Engineer: The target is a bacterial DUF4276 family protein, or possibly one domain of it: MSYKQLFIFVEGNNDERFFERVVKPKLEEKYNEVKLWKYAQVKDTKIDSFIKSIKAMKAEYIFVADINNTQCVTAKKQEIQSKFKEIDKNKIIVVVKEIESWYLAGLDSASCKQLKIRCVENTNSITKEQFRALIPKKFDSEIDFMLEILKLFSIEIAKQKNMSFRYFFEKYDCKV

The starting design is a 65-residue minibinder: NITKEEFIKILRKYVPMSESTLATILKEAQGDDFEDAYLDVQMFSGGGISRKEFKSYVEIYEALQ

In silico complex, binder last:
């Protein structure tokens, strides 16, 4: 029996949308089931309880968190470990700086021209505020802009433009 | 013959982090996850430190008093 189940803990809607479109299909090549679980409005004790249950089931998980204002990935993982007794450090994935930087990382020059935005060569320092400043006025909402990005998204370009995205894909051996 | 603290001060010229953050990174690179520490160093050095160079820095730091 080789049924392999993976849970991916994501903070909010933007993270869920990204992982659903970009990551989940790739991991479904290696896992029989990949489930996304939003944690932003869930108490820490309930998250900890769920991680404990996942481990008891012998299923696998990934816990995704934005670095935000924490000074480095190492410190961010230590912060998360202090919140959750059951969490394994090697199951934590830190997004640098925020999920919006992973969205932008997938756009090559042609895609940026099509969307009428300035093409950023490196997204490691892009904040959500900088992302919002790039949204052309023709888009009715941030979500509409993000959906257009995902239609044009290239994993190979993103691995070149964002170091935390590259680290994630290399760690989980996600083929493109 | 230098101390860990003196080595940190030298290394900060290439990796512009606080002394305490850099010390934490070097300590974690010895024990748990070298790859997280290396990712941090690459981001702050602008990719100017190779994996081999960083591994050497971790080994040097471990050996100092």
């Amino acid at each position: 029996m080789s049924y392999k189940q993976l849970f991916i803990f994501v903070e909010g809607n933007n993270d869920e949308r990204f992982f659903e479109r970009v990551v989940k299909p790739k991991l479904e090549e290696k896992y029989n089931e990949v489930k996304l679980w939003k944690y932003a409005q869930v108490k820490d004790t309930k998250i900890d309880s769920f991680i404990k249950s996942i481990k008891a089931m012998k299923a696998e998980y990934i816990f995704v968190a934005d670095i935000n204002n924490t000074q480095c990935v190492t410190a961010k993982k230590q912060e998360i470990q202090s919140k959750f007794k059951e969490i394994d450090k090697n199951k934590i994935i830190v997004v640098v700086k925020e999920i919006e930087s992973w969205y932008l990382a997938g756009l090559d020059s042609a895609s940026c021209k099509q969307l009428k935005i300035r093409c950023v060569e490196n997204t490691n320092s892009i904040t959500k505020e900088q992302f919002r400043a790039l949204i052309p006025k023709k888009f009715d909402s941030e979500i509409d802009f993000m959906l257009e990005i995902l239609k044009l998204f290239s994993i190979e370009i993103a691995k070149q433009k964002n170091m935390s995205f590259r680290y994630f894909f290399e760690k989980y051996d996600c083929k493109v | 013959n230098i101390t860990k603290e003196e080595f940190i001060k030298i290394l900060r010229k290439y990796v512009p982090m606080s002394e305490s953050t850099l010390a934490t990174i070097l300590k974690e690179a010895q024990g748990d996850d070298f790859e997280d520490a290396y990712l941090d160093v690459q981001m702050f050095s602008g990719g100017g430190i190779s994996r081999k160079e960083f591994k050497s820095y971790v080994e040097i730091y471990e050996a100092l008093q």

How does it sit on the target?

Analyst: It has no dependable placement, so no contacts can be assigned to it. All structures and binding effects here are computed from modelled interfaces, not measured. The starting design is the baseline until something improves on it.

Engineer: The first design is p.Ile25Leu/p.Asp33Thr/p.Asp36Asn/p.Asp40Gln, changing helix 2, the following loop and helix 3. What happens?

Analyst: Predicted binding is weaker, and the placement stays uncertain. The substitutions remove three negative charges, but there are no reliable contacts to explain the result. The baseline stands.

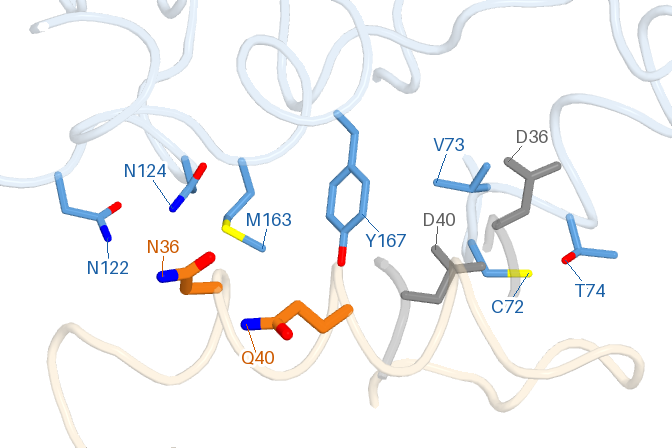
Substitutions p.Asp40Gln and p.Asp36Asn near target Cys72, Val73, Thr74 and Tyr167, with old side chains gray, new ones orange and target residues blue. In every panel, a dashed line is a polar contact in that particular model; the text counts only contacts that most of the models share.

Engineer: What about p.Lys4Ala, in helix 1?

Analyst: Predicted affinity is essentially unchanged. The binder is no more settled with alanine than with lysine, and the substitution is not kept.

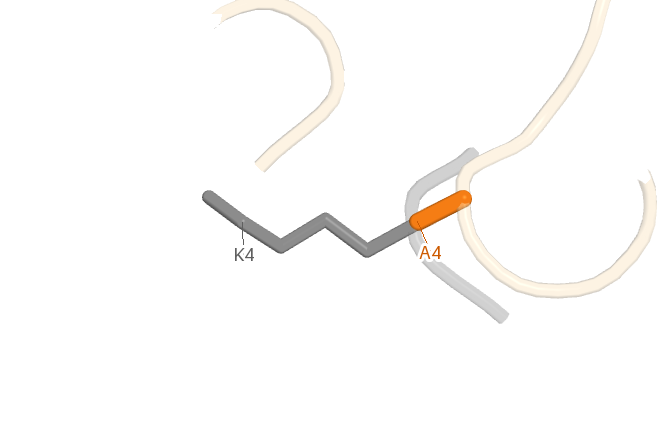
Substitution p.Lys4Ala, with no target residue near enough to draw.

Engineer: And p.Thr24Ile/p.Ile25Phe/p.Ala37His/p.Asp40Glu, across helices 2 and 3?

Analyst: That is a poorer predicted binder. All four side chains grow, yet no trustworthy pose emerges, so the cause is unclear. The starting design remains the baseline.

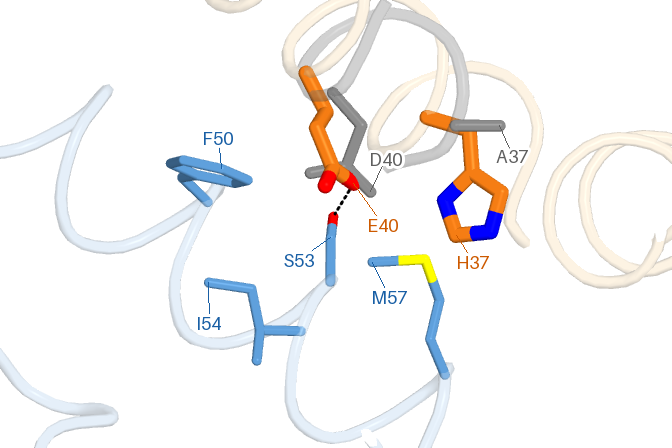
Substitutions p.Asp40Glu and p.Ala37His near target Phe50, Ser53, Ile54 and Met57, with the old binder overlaid on the new pose.

Engineer: Next is p.Lys9Ala/p.Thr24Leu/p.Leu39His/p.Gly48Lys, in helices 1, 2 and 3 and a loop, respectively. How does it fare?

Analyst: Predicted affinity rises sharply, and the binder takes a definite pose. Its Leu24 rests against target Thr74 and Ala75, while its His39 lies against target Val73, Met163 and Tyr167. Ala9 and Lys48 make no lasting contact. A longer nonpolar side chain on helix 2 and a ring on helix 3 plausibly anchor the binder together, though no single substitution can take the credit. All four enter the new baseline.

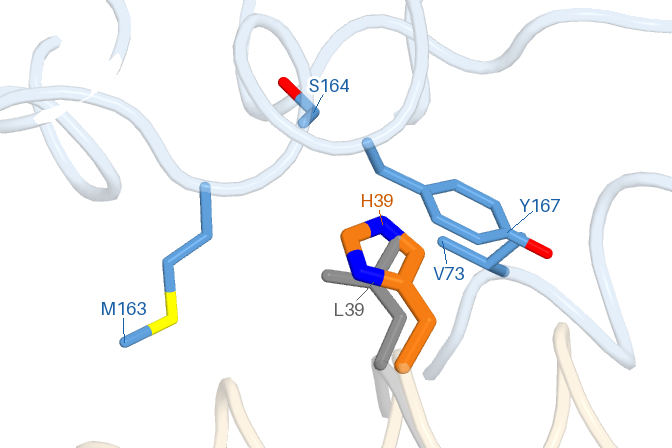
Substitution p.Leu39His beside target Val73, Met163, Ser164 and Tyr167.

Engineer: Then p.Thr21Asn/p.Leu22Val/p.Met43Val. What do the old residues touch?

Analyst: On helix 2, Thr21 meets target Gln71 and Cys72, and Leu22 has no regular partner. On helix 3, Met43 packs against target Val96 and Met163. The design is predicted to weaken binding greatly, and the pose becomes uncertain. Valine may be too short to replace methionine, but the other substitutions could contribute. None is kept.

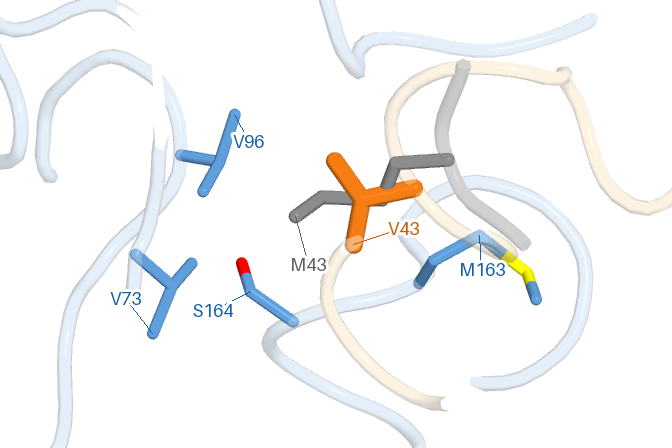
Substitution p.Met43Val near target Val73, Val96, Met163 and Ser164.

Engineer: What does Asp36 do on helix 3, and how does p.Asp36Trp compare?

Analyst: Asp36 packs against target Lys77, forms a salt bridge with it, and hydrogen-bonds to target Tyr167 through both side chain and backbone. With tryptophan, predicted binding is far weaker and no reliable pose remains. This lone substitution suggests that the site needs a compact carboxylate: an indole is much larger and cannot pair with lysine's charge. Asp36 stays.

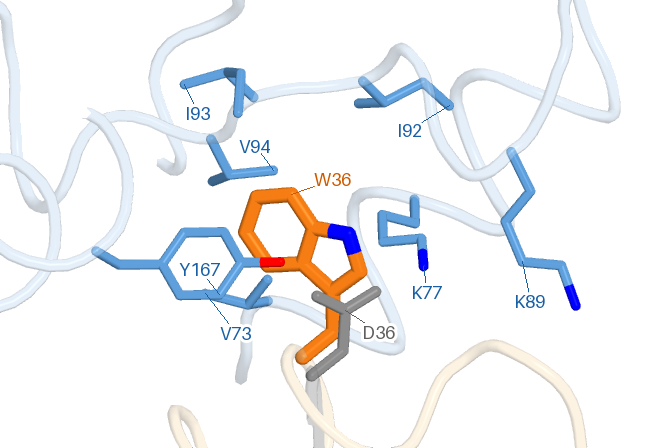
Substitution p.Asp36Trp near target Val73, Lys77, Lys89 and Tyr167.

Engineer: Also on helix 3, what about p.Ala37Asn/p.Asp40Leu/p.Met43Tyr?

Analyst: Ala37 grazes target Thr74, and Met43 lies against target Val96 and Met163. Asp40 nestles against target Cys72 and Val73, hydrogen-bonding to the backbone of Val73 and Thr74 and to the Thr74 side chain. Predicted affinity falls steeply, and the binder loses its defined placement. Leucine cannot make aspartate's hydrogen bonds, a likely cost, though tyrosine and asparagine may also fit badly. The baseline holds.

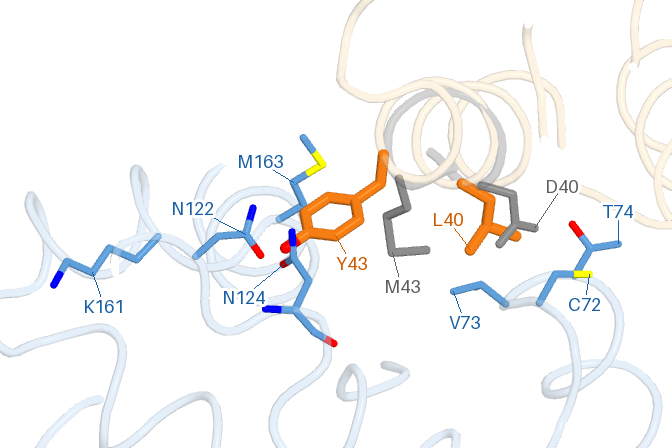
Substitutions p.Met43Tyr and p.Asp40Leu, overlaid on the earlier pose, near target Cys72, Val73, Thr74 and Met163.

Engineer: Met17, in the loop before helix 2, has no consistent target contact. What does p.Met17Leu do?

Analyst: It is predicted to strengthen binding. Leu17 only brushes target Gln71, but binder Leu24 now reaches target Gln78, and binder Phe44 meets target Cys72. The less flexible leucine may help seat the neighbouring helices. This becomes the baseline.

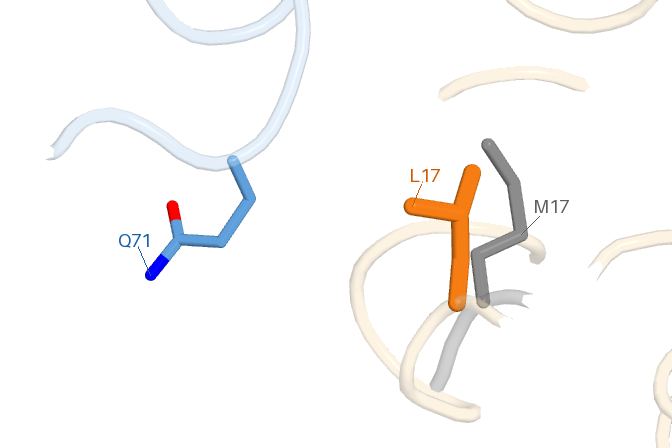
Substitution p.Met17Leu beside target Gln71.

Engineer: How about p.Phe7Val/p.Thr21Asn/p.Gly31Glu?

Analyst: Thr21 rests on target Cys72, while Phe7 in helix 1 and Gly31 in a loop have no steady partners. The combination is predicted to be harmful. Asn21 keeps Cys72 and hydrogen-bonds to target Gln71; Val7 and Glu31 stay unengaged. The salt bridge to target Lys89 passes from binder Asp33 to Asp32, and binder Asp36 gains one to target Lys171 but loses its packing on Lys77. These exchanges give no clear cause, and the design is set aside.

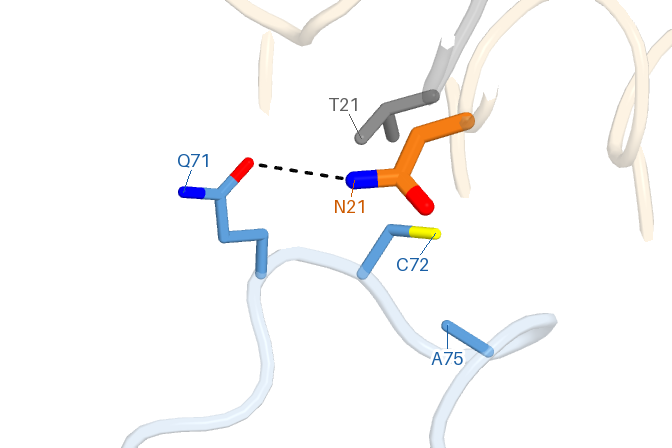
Substitution p.Thr21Asn near target Gln71, Cys72 and Ala75.

Engineer: And p.Thr21Asn/p.Met43Val/p.Ser56Arg?

Analyst: Thr21 touches target Cys72, Met43 spans target Val96 and Met163, and Ser56 in helix 4 has no stable contact. This is a much poorer predicted binder. Asn21 again bonds to target Gln71 and Arg56 finds no partner, but Val43 reaches only Met163. Binder Asp36 also loses its packing on target Lys77 and its backbone bond to Tyr167. Shortening residue 43 may loosen helix 3, although its effect is not isolated. The baseline is unchanged.

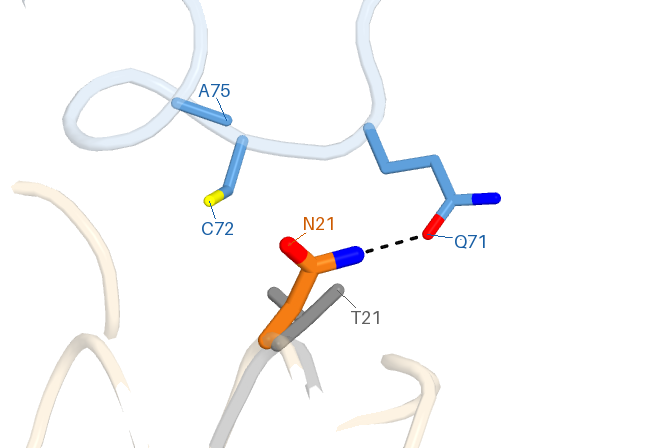
Substitution p.Thr21Asn with target Gln71, Cys72 and Ala75.

Engineer: Next comes p.Pro16Lys/p.Glu19Ala/p.Phe44Asn. Where are those?

Analyst: Pro16 in a loop and Glu19 in helix 2 make no persistent target contact, while Phe44 in helix 3 leans on target Cys72. Predicted binding is stronger. None of the new residues holds a steady contact, but binder Thr21 gains a hydrogen bond to target Gln71. A small shift at the start of helix 2 might be responsible, though the contacts explain little. All three substitutions join the baseline.

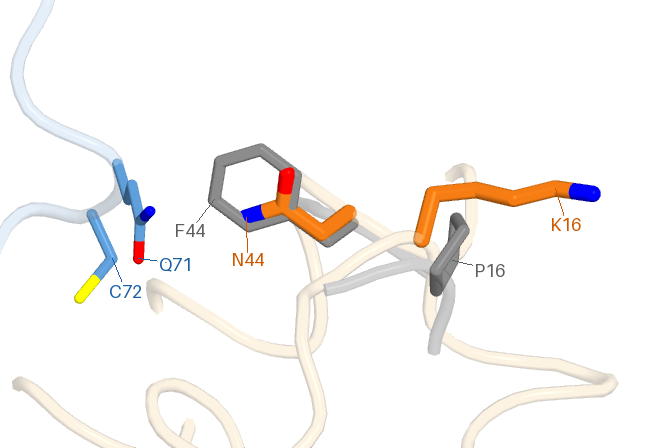
Substitutions p.Phe44Asn and p.Pro16Lys near target Gln71 and Cys72.

Engineer: What would p.Asp33Ala/p.Glu35Arg/p.Asp36Val/p.His39Pro do?

Analyst: Asp33, in the loop before helix 3, pairs with target Lys89, and Asp36 with target Lys77. Glu35 and Asp36 hydrogen-bond to target Tyr167, and His39 covers target Val73, Met163, Ser164 and Tyr167. Predicted affinity drops heavily, with no credible pose left. Both salt-bridging aspartates are gone and proline tends to disrupt helices, so several causes are plausible. Nothing carries forward.

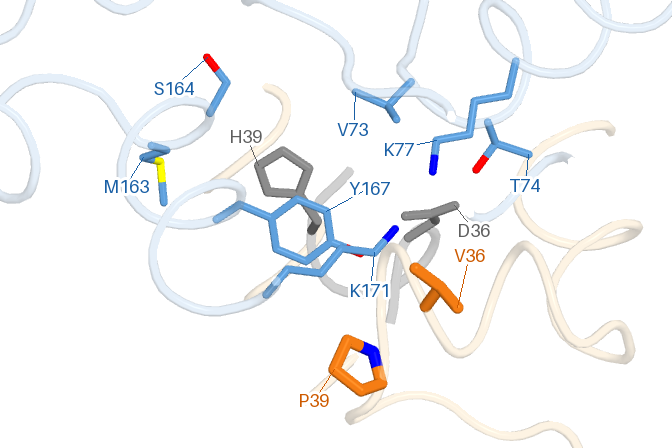
Substitutions p.Asp36Val and p.His39Pro, overlaid on the earlier pose, near target Val73, Lys77, Met163 and Tyr167.

Engineer: Consider p.Ser18Ala/p.Leu24Met/p.Glu35Tyr/p.Ala37Thr.

Analyst: Loop residue Ser18 skims target Gln71, and Ala37 skims target Thr74. Leu24 lies across target Thr74, Ala75 and Gln78, and Glu35 sits against target Tyr167. The design is predicted to weaken binding severely. Ala18, Met24 and Thr37 keep similar contacts, and Tyr35 stays on Tyr167 while bonding to target Glu170. However, the backbone bonds from binder residues 35 and 36 to Tyr167 disappear, and binder His39 leaves target Val73. Helix 3 may be displaced, and the baseline stays.

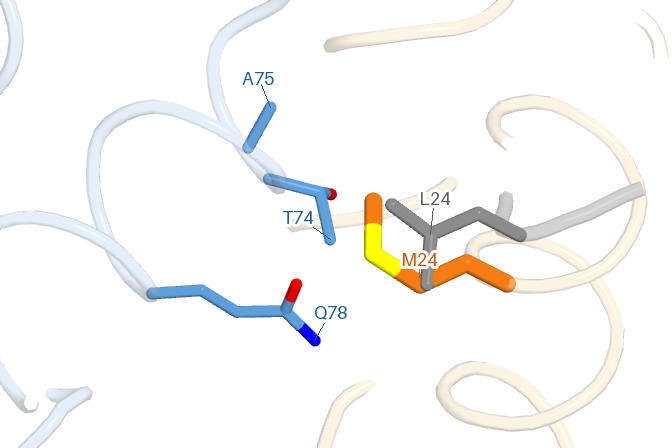
Substitution p.Leu24Met beside target Thr74, Ala75 and Gln78.

Engineer: What about p.Leu24Val/p.Glu28Gln/p.Asp40Asn?

Analyst: All three old residues touch target Thr74. Glu28, on helix 2, also forms a salt bridge with target Lys89, and Asp40 bonds to the target backbone at Val73 and Thr74. Predicted binding is much weaker, and the placement turns unreliable. The amides preserve shape but remove charge, which probably costs the salt bridge and weakens the backbone bonds. Valine's shorter reach may add to that. The design is dropped.

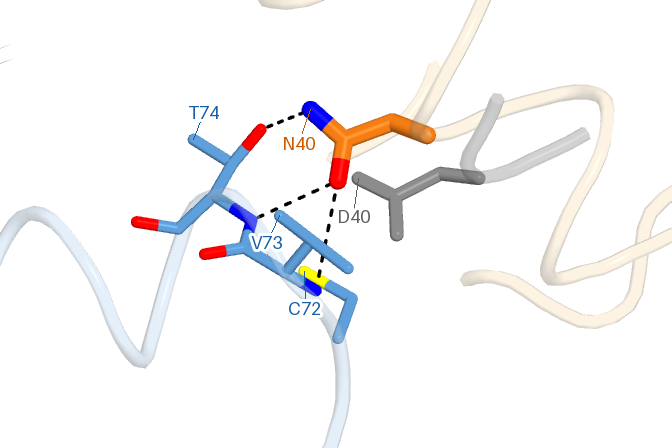
Substitution p.Asp40Asn near target Cys72, Val73 and Thr74.

Engineer: And p.Leu22Val/p.Gln42Arg/p.Met43Val?

Analyst: Leu22 has no regular target contact. Gln42 on helix 3 touches target Met163, and Met43 touches both that residue and Val96. The set is predicted to be very harmful. Val22 remains unengaged, Val43 hardly reaches its partners, and Arg42 comes close to target Arg166. Binder Asp36 again loses its packing on target Lys77 and its backbone bond to Tyr167. Charge repulsion and thinner packing are both likely contributors. The baseline is retained.

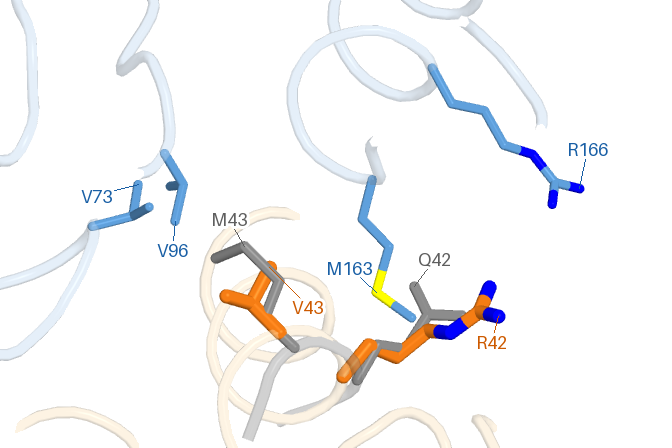
Substitutions p.Met43Val and p.Gln42Arg near target Val73, Val96, Met163 and Arg166.

Engineer: What does p.Thr21Asn do alone?

Analyst: Thr21 currently hydrogen-bonds to target Gln71 and packs against Gln71 and Cys72. Predicted affinity falls. Asn21 keeps the bond and the Cys72 contact but stops packing on Gln71. Binder Leu17 and Ser18 gain contacts nearby, yet binder Leu24, Glu28 and Asp33 lose packing on target Ala75, Thr74 and Lys89, respectively. Threonine's branched shape may seat helix 2 better, consistent with the earlier Asn21 designs. Thr21 stays.

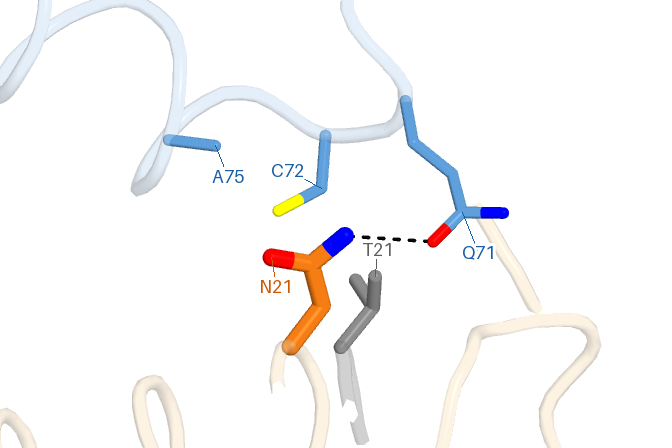
Substitution p.Thr21Asn alongside target Gln71, Cys72 and Ala75.

Engineer: How does p.Ile25Leu/p.Glu28Ile/p.Asp36Gly/p.Ala37Ile fare?

Analyst: Ile25 rests on target Cys72, Glu28 pairs with target Lys89, Asp36 engages target Lys77 and Tyr167, and Ala37 lightly touches target Thr74. The result is a far poorer predicted binder with no settled pose. Removing acidic partners of both lysines is a likely reason, and glycine may also destabilize helix 3. These substitutions are discarded.

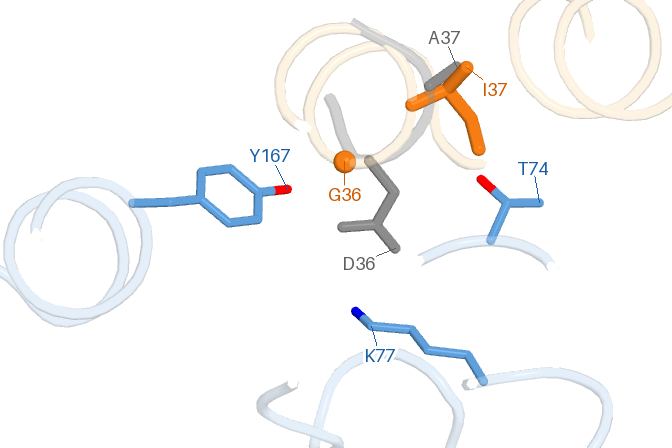
Substitutions p.Asp36Gly and p.Ala37Ile, overlaid on the earlier pose, near target Thr74, Lys77 and Tyr167.

Engineer: His39 lies against target Val73, Met163, Ser164 and Tyr167. What happens with p.His39Phe?

Analyst: Predicted affinity rises. Phe39 keeps those neighbours and adds target Val96. Binder Asp36 now packs on target Val73 and binder Met43 on target Asn124, while binder Gln42 leaves Met163. A larger, nonpolar ring probably suits this mostly hydrophobic patch better than imidazole. The substitution is kept.

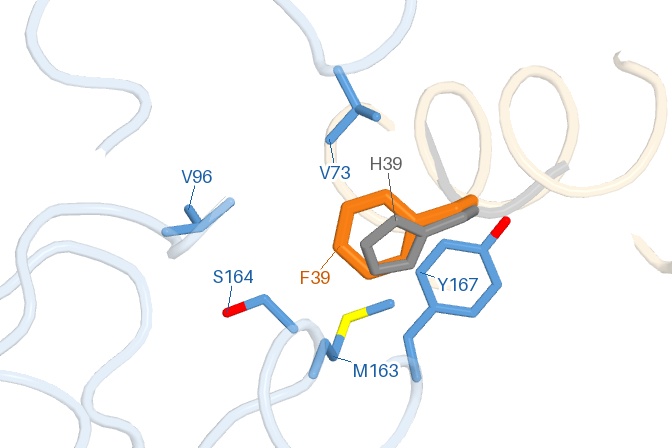
Substitution p.His39Phe among target Val73, Val96, Met163, Ser164 and Tyr167.

Engineer: Which design is best overall?

Analyst: That one, with a confident modelled interface and far stronger predicted binding than the start. It carries p.Lys9Ala/p.Pro16Lys/p.Met17Leu/p.Glu19Ala/p.Thr24Leu/p.Leu39Phe/p.Phe44Asn/p.Gly48Lys.

Its sequence is: NITKEEFIAILRKYVKLSASTLALILKEAQGDDFEDAYFDVQMNSGGKISRKEFKSYVEIYEALQ

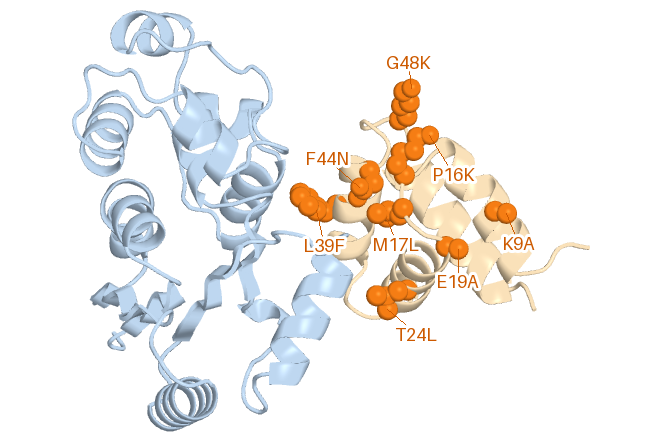
The final complex, with the target pale blue, the binder pale orange and side chains that differ from the start as orange spheres.

Engineer: So what does this target want from a binder?

Analyst: The predictions favor nonpolar packing beside precisely placed acidic groups, presented by helices 2 and 3. On helix 3, they favor an aromatic ring at 39, phenylalanine over histidine, against target Val73, Val96, Met163 and Tyr167, with a long, flexible Met43 alongside. On helix 2, they favor a small, branched, hydrogen-bonding Thr21 at target Gln71, and nonpolar Ile25 and Leu24 against target Cys72 and the Thr74 to Gln78 surface, respectively. Leucine is preferred at 17 in the preceding loop.

Among the binder's acids, Asp36 pairs with target Lys77 and bonds to Tyr167, Asp40 grips the target backbone at Val73 and Thr74, and Glu28 and Asp33 meet target Lys89. Glu35 rests on target Tyr167.

The predictions most directly disfavor tryptophan at 36 and asparagine at 21. On evidence from combined substitutions only, they also argue against neutralizing the interface acids, shortening residues 24 or 43, placing proline at 39, or putting a positive charge at 42 beside target Arg166.